Interviewer: A tryptophan in a target loop, with several binder side chains gathered around it, marks this site. The target is a GFA family protein from an unclassified Defluviimonas, possibly a single domain, and the binder is a nanobody, numbered sequentially.

Target: MRYEAEVFLHNGYICPCTICQRSTGQPAEITVLIRAGTLRYLKDEPKYYVSSADGKRGFCGTCRSRIVWQALRPDDDWLTNLTVGTLDRPGEVRVTRHIYADTQLP

Starting binder: QVQLQESGGGLVQAGGSLRLSCAASGHTSDIFGMGWFRQAPGKEREFVGAILVDYDMTSYADSVKDRFTISRDNAKNTVYLEMNNLKPEDTAVYYCAAVGYSYYYYSHFRYAKYWGQGTQVTVSS

Predicted structure:
């Protein structure tokens, strides 16, 4: 699988929620937002599953790497994140946020 | 934890312009995005547009695209909605909403945790 997108390199973040943990098999997902409308798949397309009421997650059907999160609702379907480990140059991303799962703060 | 206050509503003739403001206070460093919704009498609340605070990326509902612009003043934690070429169908109470960072936050404008009280916009023909 190959893709291209315009990413916000100085706005990476860590999500330790249980969905992100399970979808990556890691203690947290490291992810970066892309500029809306800039994602193109050059070879294959990811396989998607609906992972929550408002989002779907995509993975490579061959290597099973988790690649993309996509918001599904019309008012936020312009929001798309890529996993930093699947970028050609993941070290260029600056992680500036460490978010906390809302379900732990009633 | 975050409070939102809209201002700038009022009565305007069709074809006119109006600028709404939404000032955020409290834990504003938690804000991922701010957006505008509107609700006309007897209708469901509808999305107007939004801005992601740290990314300067905007999106608009098709019905207001090309006429409305969202901008932000970082120093004042304030988001603006510039409304141009207003039409009678734009008449509504306009609400500011904010979403924070969480594992669900940036996908959840319709589920925004923080809402303002609303400001009335009335467009006469």
């Amino acid at each position: 699988m190959r893709y291209e997108a315009e990413v916000f390199l100085h706005n990476g973040y860590i999500c330790p929620c249980t969905i992100c943990q399970r979808s990556t098999g890691q203690p947290a997902e490291i992810t970066v937002l892309i500029r809306a409308g800039t994602l193109r798949y050059l070879k294959d397309e990811p396989k998607y599953y609906v992972s929550s009421a408002d989002g779907k997650r995509g993975f490579c059907g061959t290597c099973r790497s988790r690649i993309v999160w996509q918001a599904l609702r019309p008012d936020d379907d312009w929001l798309t994140n890529l996993t930093v480990g699947t970028l050609d140059r993941p070290g260029e991303v600056r992680v500036t946020r460490h978010i906390y799962a809302d379900t732990q703060l009633p | 934890q975050v409070q939102l206050q809209e201002s700038g509503g009022g009565l305007v003739q069709a074809g006119g312009s109006l600028r709404l403001s939404c000032a955020a206070s409290g834990h504003t460093s938690d804000i991922f995005g701010m957006g505008w919704f509107r609700q006309a009498p007897g209708k469901e609340r509808e999305f107007v547009g939004a801005i992601l605070v740290d990314y300067d990326m905007t999106s608009y509902a098709d019905s207001v695209k090309d006429r409305f612009t969202i901008s932000r003043d970082n120093a004042k934690n304030t988001v603006y909605l510039e409304m141009n070429n207003l039409k009678p169908e734009d008449t509504a109470v306009y609400y500011c909403a904010a979403v924070g960072y969480s594992y669900y936050y940036y996908s959840h404008f319709r589920y925004a945790k923080y809402w303002g009280q609303g400001t009335q916009v009335t467009v006469s023909s």

Designer: That is the target's Trp78, which the binder's CDR2 loop covers. Every structure and outcome here is computed, with no measured affinity behind it. Each variant is compared with the template, the best design so far.

Interviewer: Evaluate p.Phe109Trp in the binder's CDR3: better, worse or equivalent?

Designer: Equivalent, by prediction. Phenylalanine only grazes the target's Asp76 and Trp78, while the larger ring rests against its Asp75, to no evident benefit. The template stays.

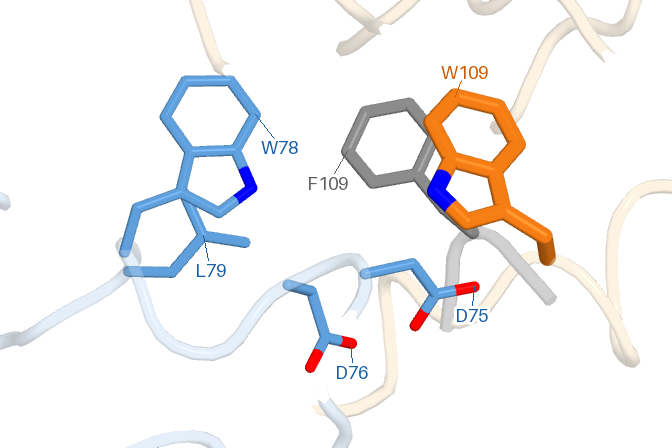
p.Phe109Trp near target Asp75, Asp76 and Trp78, with the old side chain gray, the new one orange and target residues blue. Here and below, any dashes link polar atoms that lie close in one sampled model; only those that persist from model to model count as bonds in the text.

Interviewer: Does combining p.Ala50Tyr with p.Ser102Phe reduce affinity?

Designer: Yes, the predicted drop is large, and no reliable binding arrangement emerges. In the template, Ala50 sits against the target's Trp78, and Ser102 brushes its Ile99 and Tyr100. Crowding is plausible, but either replacement could be responsible.

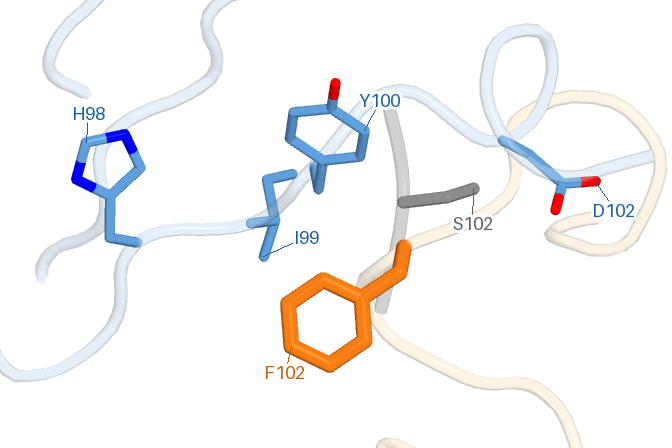
p.Ser102Phe laid onto the template's pose, near target His98, Ile99 and Tyr100.

Interviewer: If p.Thr58Ile and p.Arg110Thr were made, would binding suffer?

Designer: No, it is expected to hold steady, so neither is kept. Binder position 58 only skims the target's Trp78 either way. Threonine at 110 removes a positive charge beside the target's Arg73 and hydrogen-bonds to its Asp76, yet the pair brings no net gain.

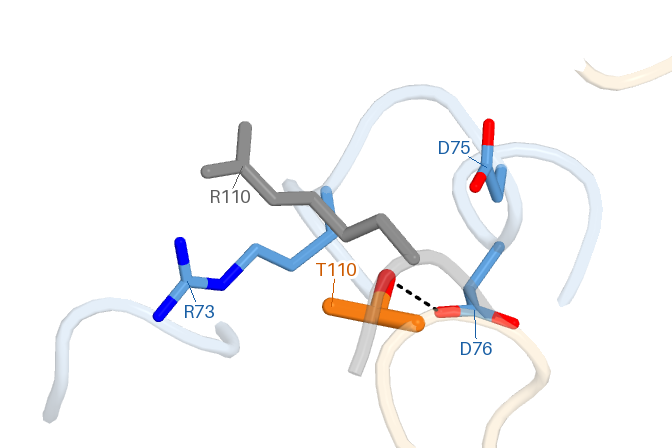
p.Arg110Thr beside target Arg73, Asp75 and Asp76.

Interviewer: Good or bad for binding: p.Leu52Arg?

Designer: Very bad, in the prediction, with no trustworthy pose. This CDR2 leucine lies against the target's Trp78 and Leu79, a greasy patch that probably cannot accommodate a long, charged side chain.

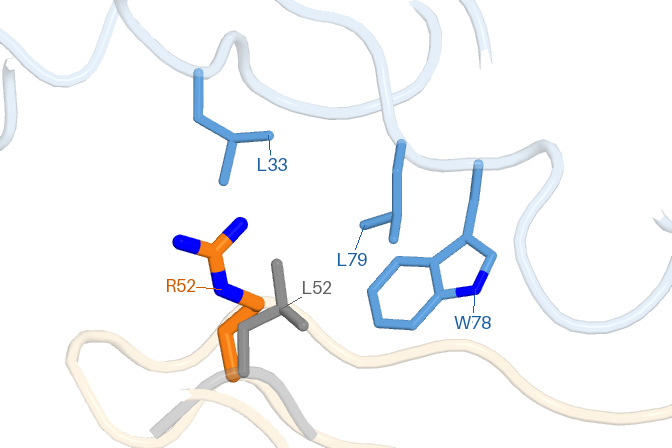
p.Leu52Arg laid onto the template's pose, near target Leu33, Trp78 and Leu79.

Interviewer: What happens to binding with p.Asp54Tyr plus p.Met57Trp?

Designer: It likely falls steeply, and the binder finds no convincing placement. Its Asp54 had a salt bridge to the target's Arg97, and its Met57 fitted among Phe8, Arg35, Ala36 and Trp78. Rigid rings may not fit, though their effects cannot be separated.

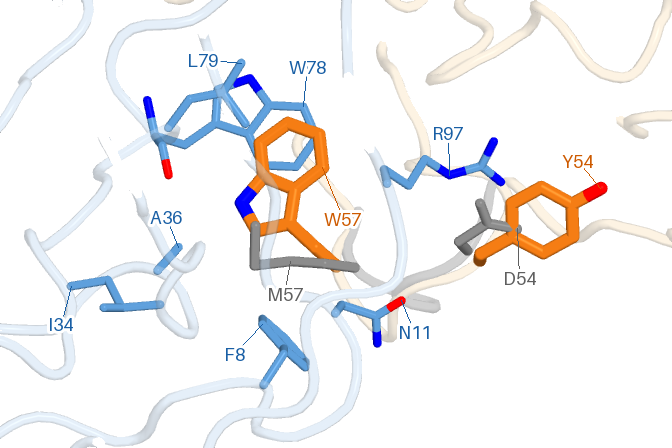
p.Met57Trp and p.Asp54Tyr laid onto the template's pose, near target Phe8, Trp78 and Arg97.

Interviewer: Is p.Arg110Asp bad news for binding?

Designer: Yes, predicted binding weakens. An acid might seem suited to the target's Arg73, but aspartate makes no lasting contact, whereas arginine, and threonine earlier, lay against that residue. The target's nearby Asp75 and Asp76 may repel it.

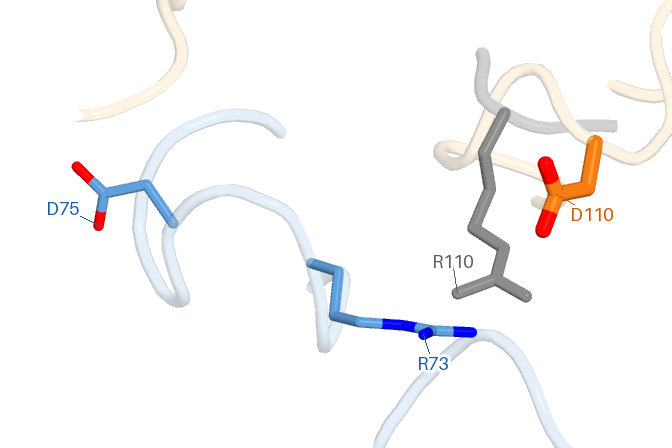
p.Arg110Asp near target Arg73 and Asp75.

Interviewer: How do p.Asp54Asn and p.His108Pro rate together: better, worse or equivalent?

Designer: Better, as modelled, and this becomes the template. Asparagine gives up the salt bridge to the target's Arg97. Binder position 108 leaves the target's own Asp54 for its Asp76 and Leu79, and binder Tyr104 gains contact with Trp69 and Leu79. Proline may steady CDR3, but neither replacement can be credited alone.

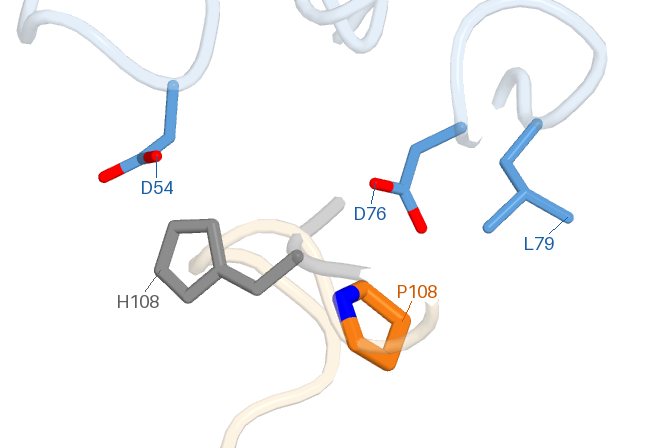
p.His108Pro among target Asp54, Asp76 and Leu79.

Interviewer: Do p.Val99Ala and p.Pro108Ser lower affinity?

Designer: Yes, the computed loss is large. Binder position 99 has no stable target contact either way. Serine trades proline's packing for a hydrogen bond to the target's Asp76, and binder Tyr104 leaves the target's Trp69. Either replacement might loosen CDR3.

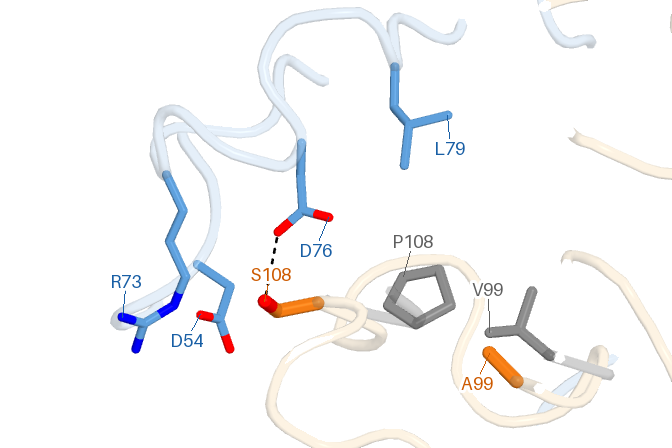
p.Pro108Ser and p.Val99Ala, with target Asp54, Arg73, Asp76 and Leu79.

Interviewer: Would binding suffer with p.Tyr101Gln?

Designer: Yes, it is predicted to suffer. This CDR3 tyrosine lies against the target's Tyr13, Arg97 and Ile99. Glutamine hydrogen-bonds to Arg97, but the binder shifts, and its Ser29 loses a backbone hydrogen bond to that arginine. The ring seems to help position the binder.

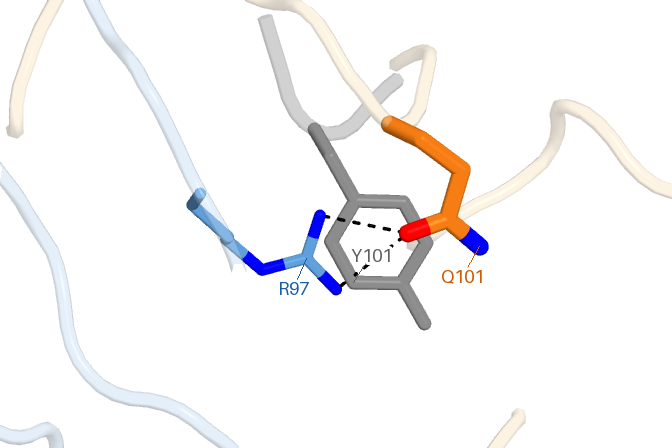
p.Tyr101Gln near target Arg97, with the old binder laid onto the new pose.

Interviewer: Is p.Tyr55Val good or bad?

Designer: Good, by prediction, and it joins the template. This CDR2 tyrosine touched the target's Phe8, Asn11 and Leu33 and hydrogen-bonded to Asn11 and Tyr13. Valine keeps only Phe8, while binder Arg110 gains contact with the target's Asp75. The contacts don't readily explain the improvement.

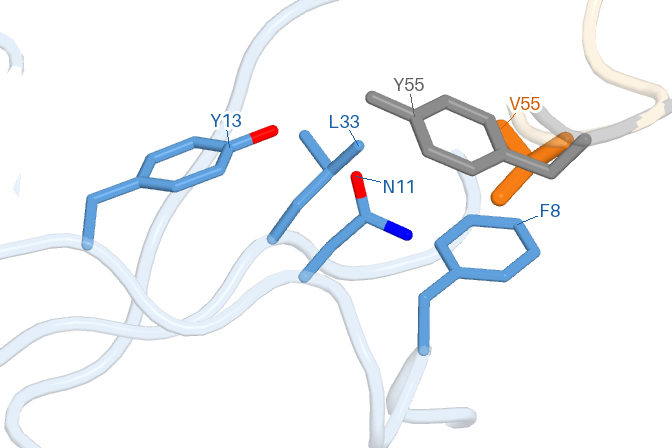
p.Tyr55Val near target Phe8, Asn11, Tyr13 and Leu33.

Interviewer: What happens with p.Tyr101Gln on this new template?

Designer: Binding likely drops sharply. Glutamine again exchanges the ring's packing for hydrogen bonding to the target's Arg97. The pose moves, and the binder's Ser29 and Phe32 lose hold of the target's Arg97 and Leu79, respectively.

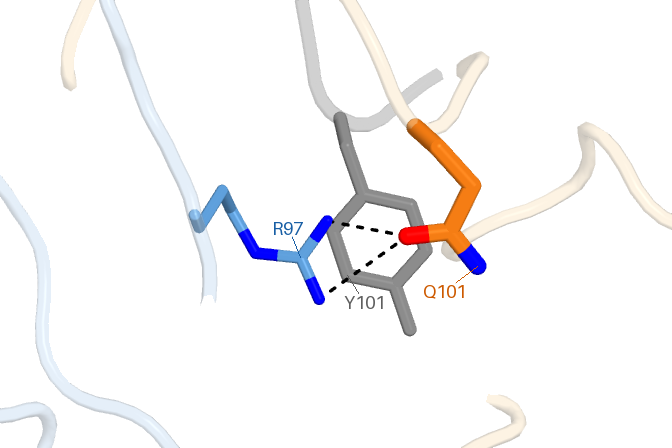
p.Tyr101Gln beside target Arg97, with the old binder laid onto the new pose.

Interviewer: Does p.Gly100Leu spell trouble?

Designer: No, it is predicted to be neutral, and it is not kept. Neither residue makes sustained contact with the target, so the added hydrophobic surface apparently has nothing to cover.

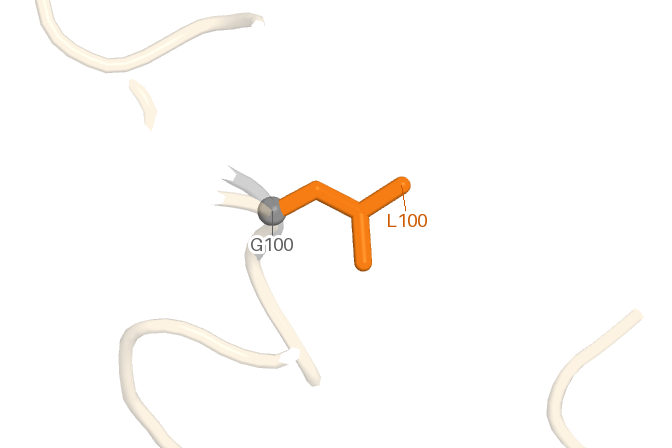
p.Gly100Leu, with no target residue close enough to draw.

Interviewer: Evaluate p.Ser107Thr: stronger, weaker or unchanged?

Designer: Weaker, in the model. This CDR3 serine hydrogen-bonds to the target's Asp54 and Arg73. Threonine has a hydroxyl too but holds neither, and binder Phe109 loses the target's Asp75 and Asp76. The extra methyl probably disturbs a snug fit.

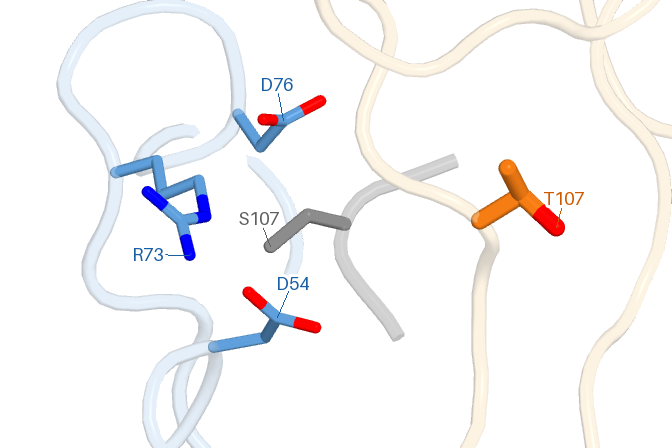
p.Ser107Thr near target Asp54, Arg73 and Asp76.

Interviewer: Is affinity reduced by p.Thr58Ile with p.Tyr101Lys?

Designer: Yes, greatly, by prediction. Binder position 58 still hardly reaches the target's Trp78. Lysine loses the ring's packing and brings positive charge near the target's Arg97, and the pose shifts. It is the likelier cause, since p.Thr58Ile appeared in a neutral variant, but it is not isolated.

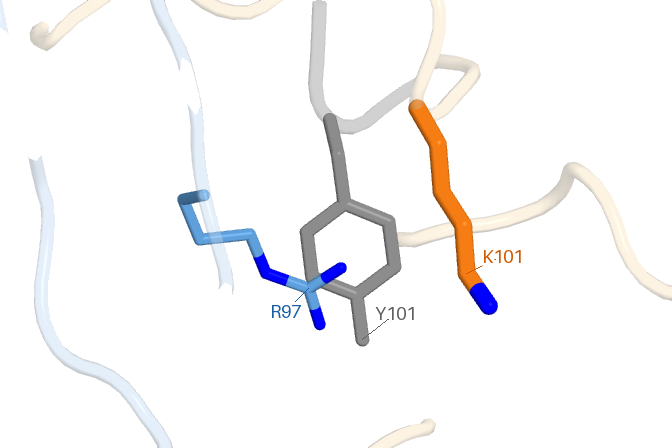
p.Tyr101Lys near target Arg97, with the old binder laid onto the new pose.

Interviewer: If p.Ser102Leu were made, would binding suffer?

Designer: No, it is expected to improve, and the template takes it on. Serine scarcely met the target's Ile99 and Tyr100, whereas leucine nestles against both. Binder Tyr103 gains a backbone-to-backbone hydrogen bond with that Ile99 and contact with Tyr100. Covering this hydrophobic edge seems to secure the neighboring backbone.

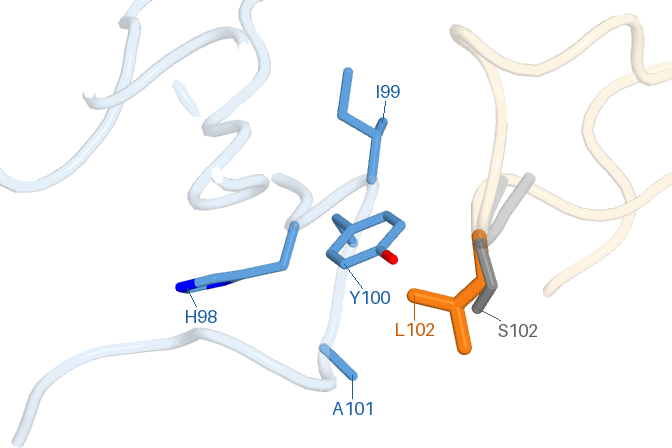
p.Ser102Leu beside target His98, Ile99, Tyr100 and Ala101.

Interviewer: Good or bad: p.Phe32Ile together with p.Tyr105Phe?

Designer: Bad, as computed. Binder position 32, in CDR1, moves from the target's Leu79 to its Tyr13. Phenylalanine at 105 keeps most of tyrosine's packing but lacks the hydroxyl that bonded to the target's Glu29 and Thr31. Binder Tyr103 also loses its backbone bond. Either replacement may be to blame.

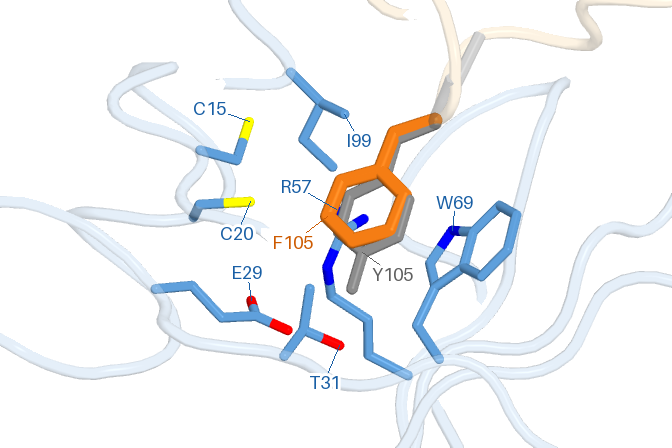
p.Tyr105Phe among target Cys15, Cys20, Glu29, Thr31 and Trp69.

Interviewer: Where does binding go with p.Tyr101Leu?

Designer: Likely far down. Leucine still touches the target's Tyr13 and Arg97 and adds Ile99, but the binder's Asp30 loses its salt bridge to that arginine, and its Leu102 loses Ile99. Together with the glutamine variants, this suggests a need for the flat aromatic ring or its hydroxyl.

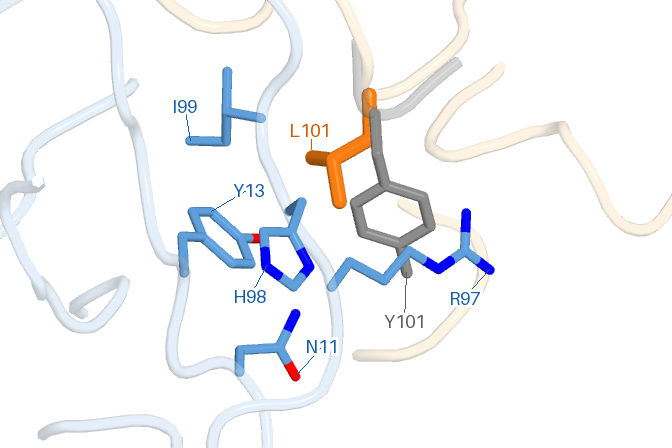
p.Tyr101Leu near target Tyr13, Arg97 and Ile99.

Interviewer: Is p.Asp56Ile bad news?

Designer: No, predicted binding is about the same, and the template stays. This CDR2 position hydrogen-bonds to the target's Arg35 through its backbone, which isoleucine does too.

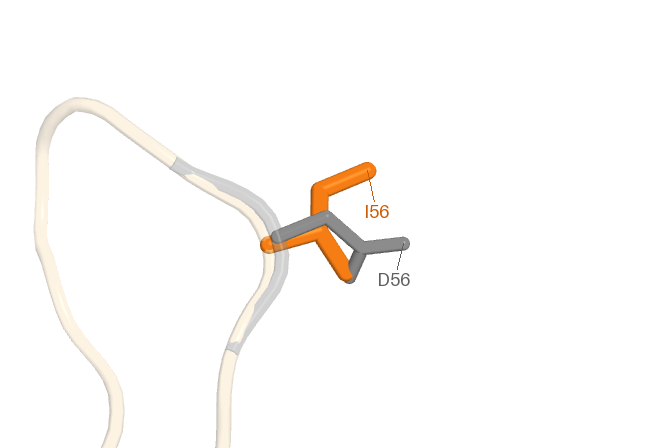
p.Asp56Ile, with no target residue near enough to be shown.

Interviewer: Better, worse or equivalent: p.Leu102Phe with p.Tyr104Arg?

Designer: Far worse, by prediction. Phenylalanine leaves the target's Ile99 and Tyr100 for its Trp69. Arginine forms a salt bridge to the target's Glu29 but abandons tyrosine's contacts with Tyr13, Leu79 and Ile99. Binder Tyr105 loses its own bond to Glu29, so competition is possible, though neither replacement is isolated.

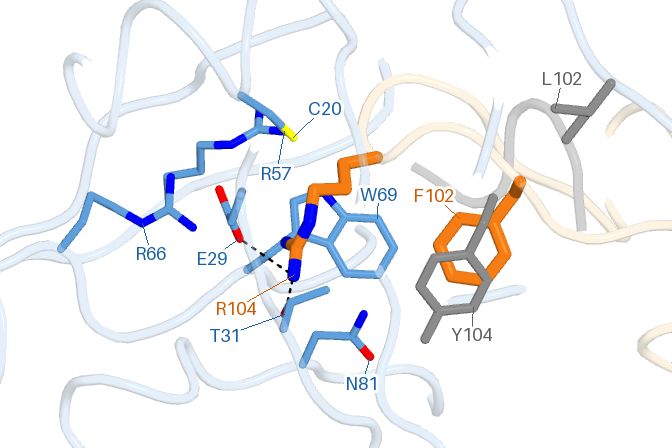
p.Tyr104Arg and p.Leu102Phe near target Glu29, Trp69 and Asn81, with the old binder laid onto the new pose.

Interviewer: Which design is best overall?

Designer: The one carrying p.Asp54Asn, p.Tyr55Val, p.Ser102Leu and p.His108Pro. It is predicted to bind far better than the start, with a confidently modelled interface.

Its sequence: QVQLQESGGGLVQAGGSLRLSCAASGHTSDIFGMGWFRQAPGKEREFVGAILVNVDMTSYADSVKDRFTISRDNAKNTVYLEMNNLKPEDTAVYYCAAVGYLYYYYSPFRYAKYWGQGTQVTVSS

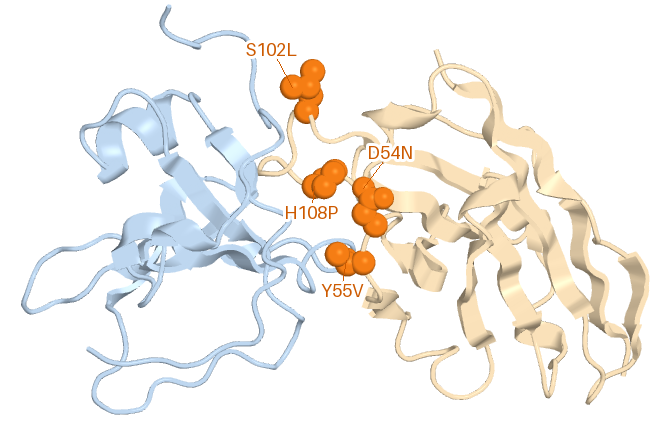
The whole final complex, with the target pale blue, the binder pale orange and side chains differing from the start as orange spheres.

Interviewer: What does this target want from a binder?

Designer: In CDR2, the predictions favor nonpolar cover for the target's Trp78 and Phe8, from Ala50, Leu52, Met57 and a compact Val55. In CDR3, they favor Tyr101 against the target's Tyr13 and Arg97, Leu102 on its Ile99 and Tyr100, and a small Ser107 bonding to its Asp54 and Arg73. Binder Tyr104 and Tyr105 around the target's Trp69, and Pro108 on its Leu79, also look worth keeping, though they change only in paired variants.

The predictions disfavor arginine at binder position 52, aspartate at 110, threonine at 107 and every replacement tried at 101. Added bulk at 50, 54 or 57 is suspect, while the replacements at 56, 100 and 109 offer nothing. New hydrogen bonds or salt bridges do not appear to repay the loss of well-fitted packing.